The surface covered by this nanobody lies on an adhesin domain-containing protein from Salinimicrobium. It is built from beta strands and neighboring loops, and it mixes charged side chains, many of them acidic, with hydrophobic ones. All structures and effects on binding described here are computational calls from a structure prediction model, not measurements.

The target sequence is: MKYFLITFLLLSFSGRSQKATTRTIDAGDIESIVLNSEEIYKVSISTVPGNVISISSKTEGEYFNNISLDEKVRDNTLYLESRFRKILQSGFDKLSAHKVFAMELELKIPENMRVEIRSNVASVFMEGDYDEVLIQLKSGSAYLEDFQGDAVINTYNGNIEVETQNTLVEAESRHGAVAVPDSVVGNYSLKLMSINGNIKVRETK

The starting nanobody is: QLQLVESGGGLVQAGGSMRLSCAASRNKDLTSAGWHRQAPGKQRELVAKISEYAIFVADSVKGRFTISRDNTKNTVYLQMNSLKVEDTAVYYCAAKPGWKVPDYWGQGTQVTVSS

Modelled complex:
Amino acid sequence: MKYFLITFLLLSFSGRSQKATTRTIDAGDIESIVLNSEEIYKVSISTVPGNVISISSKTEGEYFNNISLDEKVRDNTLYLESRFRKILQSGFDKLSAHKVFAMELELKIPENMRVEIRSNVASVFMEGDYDEVLIQLKSGSAYLEDFQGDAVINTYNGNIEVETQNTLVEAESRHGAVAVPDSVVGNYSLKLMSINGNIKVRETK
Amino acid sequence: QLQLVESGGGLVQAGGSMRLSCAASRNKDLTSAGWHRQAPGKQRELVAKISEYAIFVADSVKGRFTISRDNTKNTVYLQMNSLKVEDTAVYYCAAKPGWKVPDYWGQGTQVTVSS
């Protein structure tokens, strides 16, 4: 337990395997991104000027070749979904859920898009300017820095932390603490809810 | 190009009711739309918004004002009940019809609540 200065153990994994990919897509008429995944444990999204979507993923651990990220465009929406190839079911059925949560995803997207993220395991990190964001998480937390846009964020166990300005905030946690500055009038709206997580909102200066 | 047409404003006594309407010039342009107001000497503030994922209502009007959308008429409504003198303002409809399209605003309609 205390020997879990495993931070260095992670740095010394000579036996671990990993796969990293980066792809770019001309956004064209895409206005929304929908992400559903049970294999991604960390999602990072930032907005950049222009009309290009950059998708970077990193998968590591014993099953890095069994996890893929599927991409489909339909009705002006980019759908991203991780998949675990079930042909190797003995691996999936024998593993604790922790080992299948081996993928990190980083997106750099045009400003003012709509983003929807659903996961039982991921934590989400976002910054920049969005049209509207929906985040629904179970164990993971949501962290939004320098965020502009409307958002609905629900967690079960995870915390919610948002840095924003000019925003009407509704926040409620059943069992966690809620810290929201006195709201001022604004054009953006946040609805933040958790069962067990803490909710903290602070103003961008 | 999106054009928003507001209607329904005017003079009303405190305690009364009024409904504002905002019609879009094209079908389905009101996916995210709402109402803001600006009283004399104050900053414009959000009153209510209906979006893809939620309805938002400002605390100052919660329980008294209701926003709704009729997609068959391409119209968003603000039902204002139990009006107070402090609700006196110019009310603006605003819509965001989609990505890469700027926000659109109506010309505003005056609501005056007399005591």

Numbering runs sequentially along each chain and follows no antibody scheme. In the starting model, the binder's CDR2 lies against the strands, with K49 at target D150, S51 at target E132, and Y53 and F56 packing nearby. From CDR3, K96 forms a salt bridge with target D131, while W99 and K100 reach the target's loops. Each variant is compared with the parent sequence, meaning the best design so far, and its substitutions are carried forward only if it ranks higher.

We begin with S51D+W99Y, and its predicted binding, in short, is far worse. In the parent sequence, binder S51 hydrogen bonds to target E132, while W99 hydrogen bonds to the backbone of target I30 and rests against E31 and the stretch from P110 to M113. The variant cannot be placed reliably, so its contacts are unknown. An aspartate beside a glutamate could cause repulsion, but we cannot separate that from the effect of exchanging the aromatic ring.

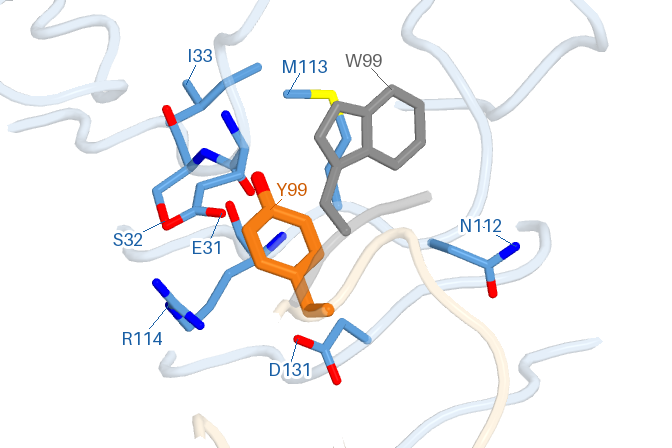
W99Y is laid onto the parent's pose near target E31, N112 and M113, with the old side chain gray, the new one orange and target residues blue. These views use one predicted model apiece and draw its polar contacts as dashes; the text counts only contacts that most of the models share.

There is reason to expect that A58W, in CDR2, makes binding neither stronger nor weaker. Alanine only grazes target L168, whereas tryptophan packs against it, and binder F56 and W99 gain contact with target K191 and N51, respectively. Added contact does not always improve a prediction, and A58 stays.

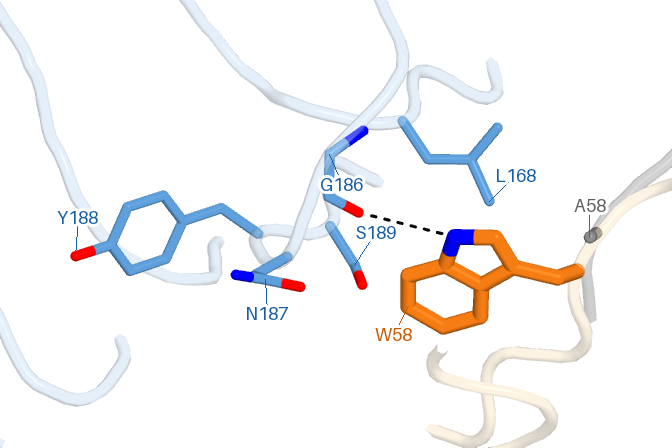
A58W is shown with target L168 and residues G186 to S189.

The computed ranking places S51T above the parent sequence. Threonine keeps the hydrogen bond to target E132 and also packs against that residue, although binder W99 loses contact with target P110. Threonine is serine with an extra methyl group, so the likely benefit is a snugger fit with the hydroxyl preserved. This variant becomes the parent sequence.

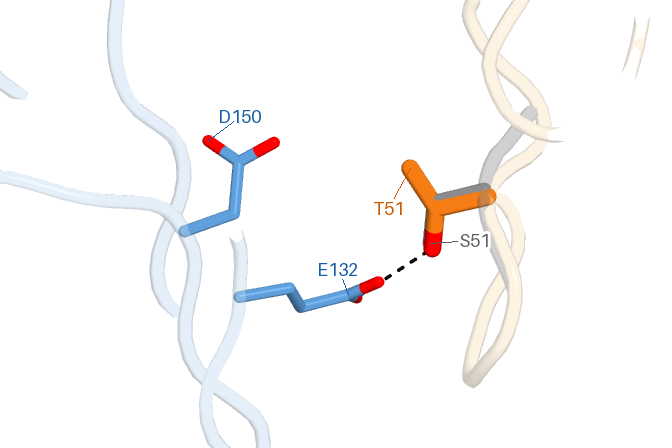
S51T is shown beside target E132 and D150.

With A54H applied, predicted binding is maintained. This CDR2 alanine sits at the edge of contact with target V152 and K191. Histidine packs against V152 and hydrogen bonds to target E132 and S189, while binder F56 and W99 also gain contacts. However, binder Y53 loses its hydrogen bond to target E116 and its packing with R114 and V152. The gains and losses may cancel, and the substitution is not kept.

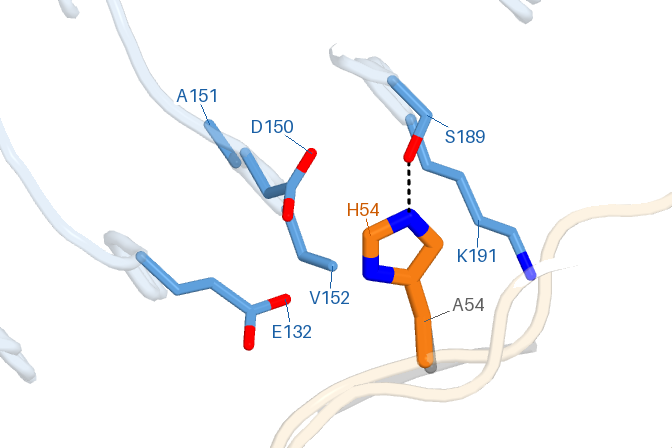
A54H appears among target E132, V152, S189 and K191.

If I had to sum up the prediction for T51K+Y53R, it would be much worse. In the parent sequence, T51 engages target E132, and Y53 lies across target R114, E132, V133, L134 and V152 while hydrogen bonding to E116. The variant has no dependable pose. Positive charges might seem suited to these glutamates, but long, flexible side chains probably replace a compact hydroxyl and a flat ring poorly. Either substitution could be responsible.

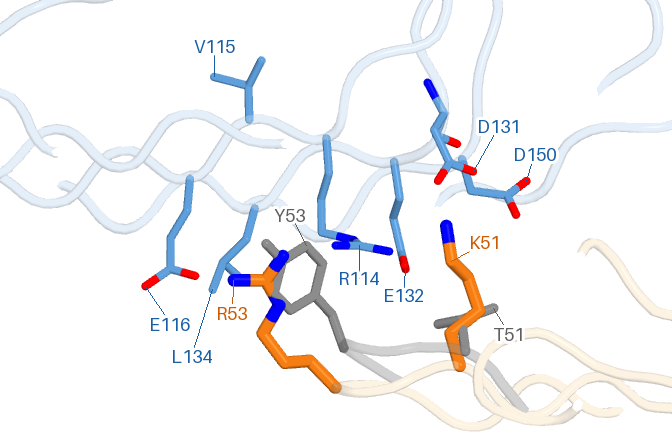
T51K+Y53R is laid onto the parent's pose near target R114, E116, E132 and D150.

For T51F+Y53L, there is reason to expect far weaker binding. Again the model cannot settle on a placement. Both new side chains are hydrophobic, and neither can supply the hydrogen bonds that the old ones make to target E132 and E116. Hydrophobic bulk alone seems insufficient here, although the two effects remain entangled.

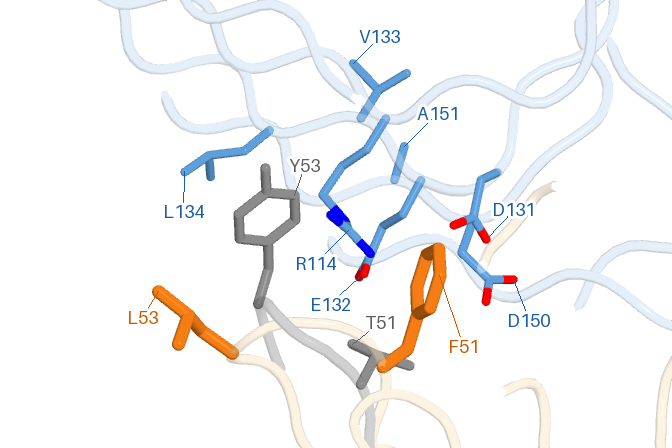
T51F+Y53L is laid onto the parent's pose near target R114, E132, L134 and D150.

Modelling places T51H far below the parent sequence. Threonine's close fit against target E132 gives way to a complex too uncertain to interpret. Because this substitution comes alone, it shows that position 51 is sensitive in its own right. Histidine can form hydrogen bonds, so its size or geometry is the likelier problem.

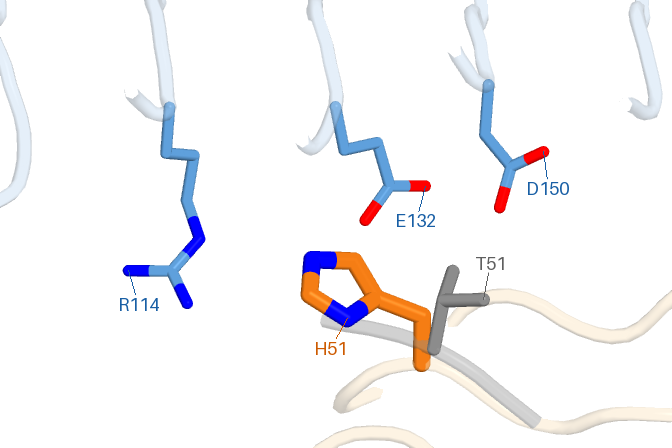
T51H is laid onto the parent's pose beside target R114, E132 and D150.

With Y53T applied, binding is predicted to fall sharply, and no trustworthy pose emerges. Threonine has a hydroxyl, as tyrosine does, but holds it close to the backbone. It presumably can neither reach target E116 nor cover the patch around L134 and V152.

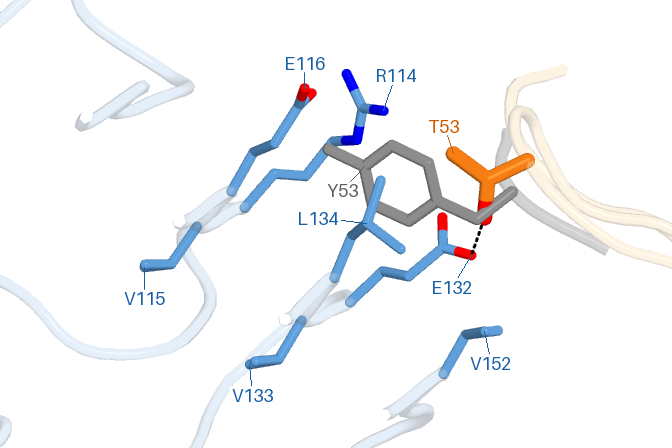
Y53T is shown with target R114, E116, E132, L134 and V152.

In a word, the prediction for Y53H is worse. Histidine retains packing against target E132 and L134 but gives up tyrosine's contacts with R114, V133 and V152 and the hydrogen bond to E116. A new salt bridge from binder E52 to target R114 does not make up the difference. The loss is milder than with threonine, suggesting that a smaller ring does part of tyrosine's job.

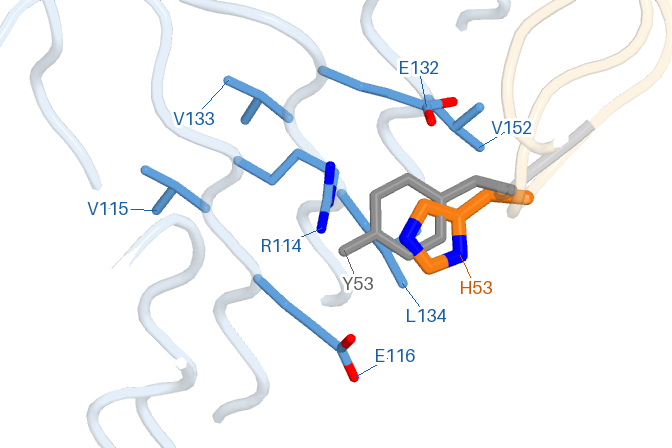
Y53H is shown with target E116, E132, V133 and L134.

We have reason to expect that K49H makes binding much weaker. Lysine forms a salt bridge with target D150, whereas the histidine variant cannot be positioned with confidence. Histidine is shorter and mostly uncharged at neutral pH, so it probably lacks both the reach and the charge for this pairing.

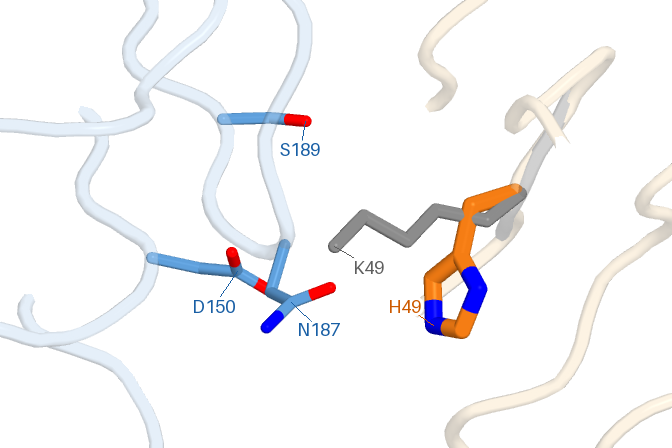
K49H is laid onto the parent's pose near target D150, N187 and S189.

The calculation puts E52A+W99P above the parent sequence. Like the glutamate it replaces, A52 packs against target R114 and uses its backbone to hydrogen bond to E132. The contacts change more in CDR3. Where W99 meets target I30, E31 and N112, proline meets E31, M113, R114 and D131, and binder K100 gains a hydrogen bond to the backbone of target I30. Proline may hold the loop in a favorable shape, though this pair alone cannot assign the credit. Both substitutions join S51T in the parent sequence.

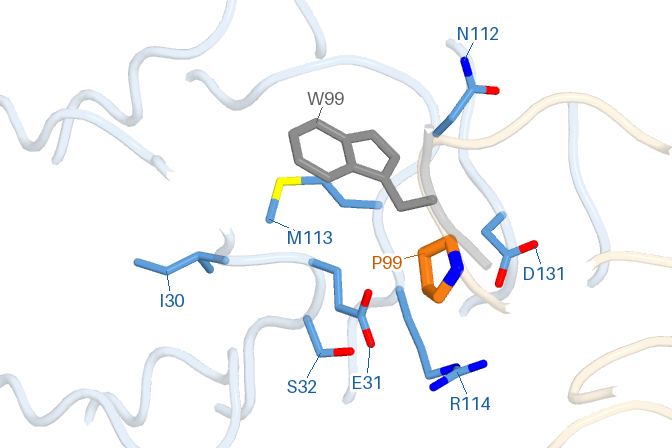
W99P is shown among target I30, E31, M113, R114 and D131.

With V57Y applied, binding is expected to stay about the same. This CDR2 valine only brushes target L168 and E170, and tyrosine only brushes E170. The larger side chain apparently finds little to engage, and V57 remains.

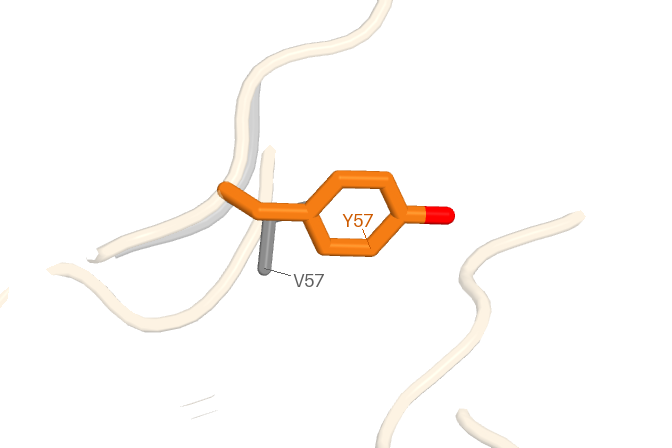
V57Y is shown with no target residue close enough to be drawn.

My summary of the prediction for A54L+K100T is far worse. Leucine adds packing against target V152, and binder L46 and F56 gain contact with target L168. Meanwhile, binder Y53 loses target V152, F56 loses target L190, and I55 loses its backbone hydrogen bond to target K191. In the parent sequence, K100 packs against target E31 and M113 and hydrogen bonds to N51 and the backbones of I30 and N112. Threonine keeps only a faint contact with N112. That loss is a plausible cause, but leucine may contribute.

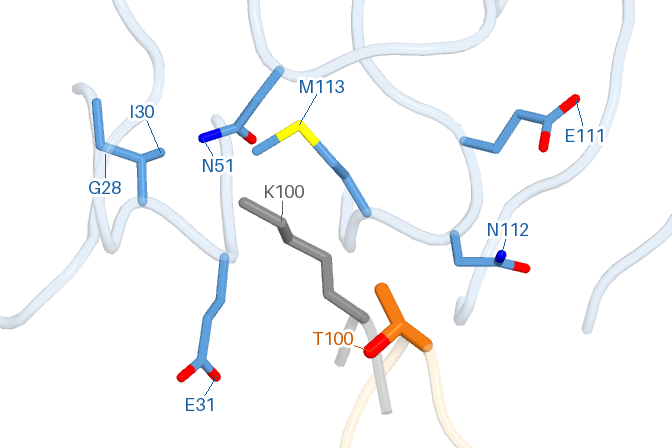
K100T is shown with target I30, E31, N51, N112 and M113.

There is reason to expect that A52E+V57Y neither strengthens nor weakens binding. Glutamate keeps alanine's contacts with target R114 and E132, and position 57 stays on the fringe of target L168 and E170. Since V57Y alone is also neutral, position 52 seems indifferent to the choice between alanine and glutamate. This points to W99P as the source of the earlier gain. The parent sequence is unchanged.

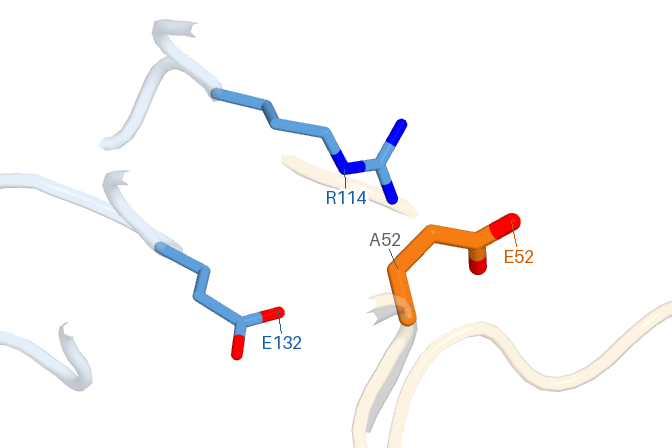
A52E is shown beside target R114 and E132.

The model ranks A54G level with the parent sequence, so alanine stays. Neither residue makes more than glancing contact with the target. Binder L46 and F56 gain packing against target L168, while F56 leaves target L190 and K191, and I55 loses its backbone hydrogen bond. Similar shifts accompany A54L+K100T, and their small net effect here adds to the suspicion that K100T drives that variant's decline.

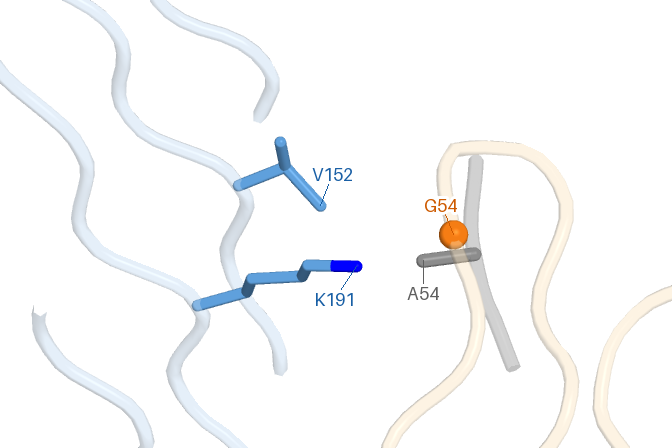
A54G is shown beside target V152 and K191.

With P99L applied, predicted binding is reduced. Leucine retains contact with target E31 and D131 but loses M113 and R114. Next door, binder K100 loses its packing against target E31 and M113 and its backbone hydrogen bond with N112. Proline's ring restricts the backbone in a way leucine cannot, so part of its value may lie in positioning its neighbor.

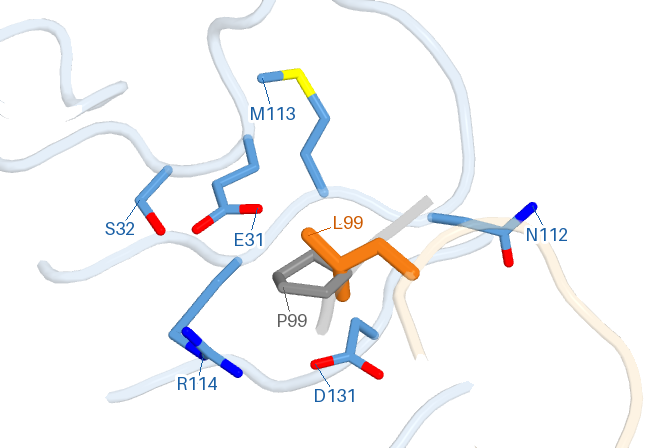
P99L is shown among target E31, N112, M113, R114 and D131.

The best design overall carries S51T+E52A+W99P. It ranks far above the starting nanobody in predicted binding, and its modelled interface is moderately confident.

Its sequence is: QLQLVESGGGLVQAGGSMRLSCAASRNKDLTSAGWHRQAPGKQRELVAKITAYAIFVADSVKGRFTISRDNTKNTVYLQMNSLKVEDTAVYYCAAKPGPKVPDYWGQGTQVTVSS

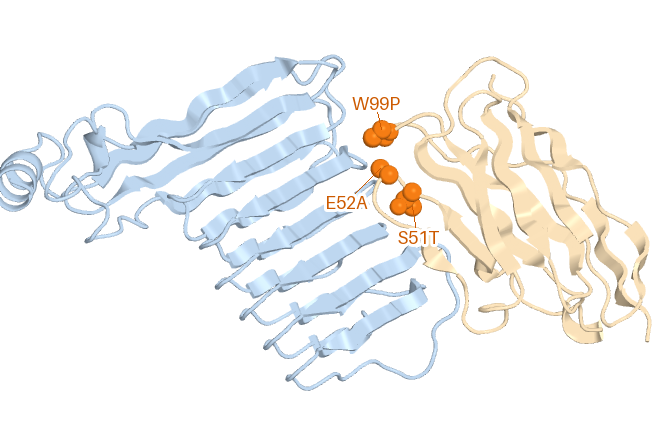
The whole final complex shows the target in pale blue and the binder in pale orange, with the side chains of S51T+E52A+W99P as orange spheres.

Against this target, the predictions favor a binder anchored through both CDR2 and CDR3. In CDR2, they favor a long, positive lysine at 49 for target D150, a compact threonine at 51 for target E132, and a tyrosine at 53 that covers the patch around target L134 while reaching E116. In CDR3, they favor proline at 99 against target M113 and R114, and probably lysine at 100 to engage the nearby loops. Binder F56 adds packing, and K62 and K96 form salt bridges with target E170 and D131, although no variant tests these positions.

The changes the predictions disfavor are bulk at 51, a smaller or nonaromatic residue at 53, histidine at 49, leucine in place of proline at 99 and, less certainly, a short side chain at 100. Binder positions 52, 54, 57 and 58 each tolerate some change, but show no clear predicted benefit from it, even where contacts are added.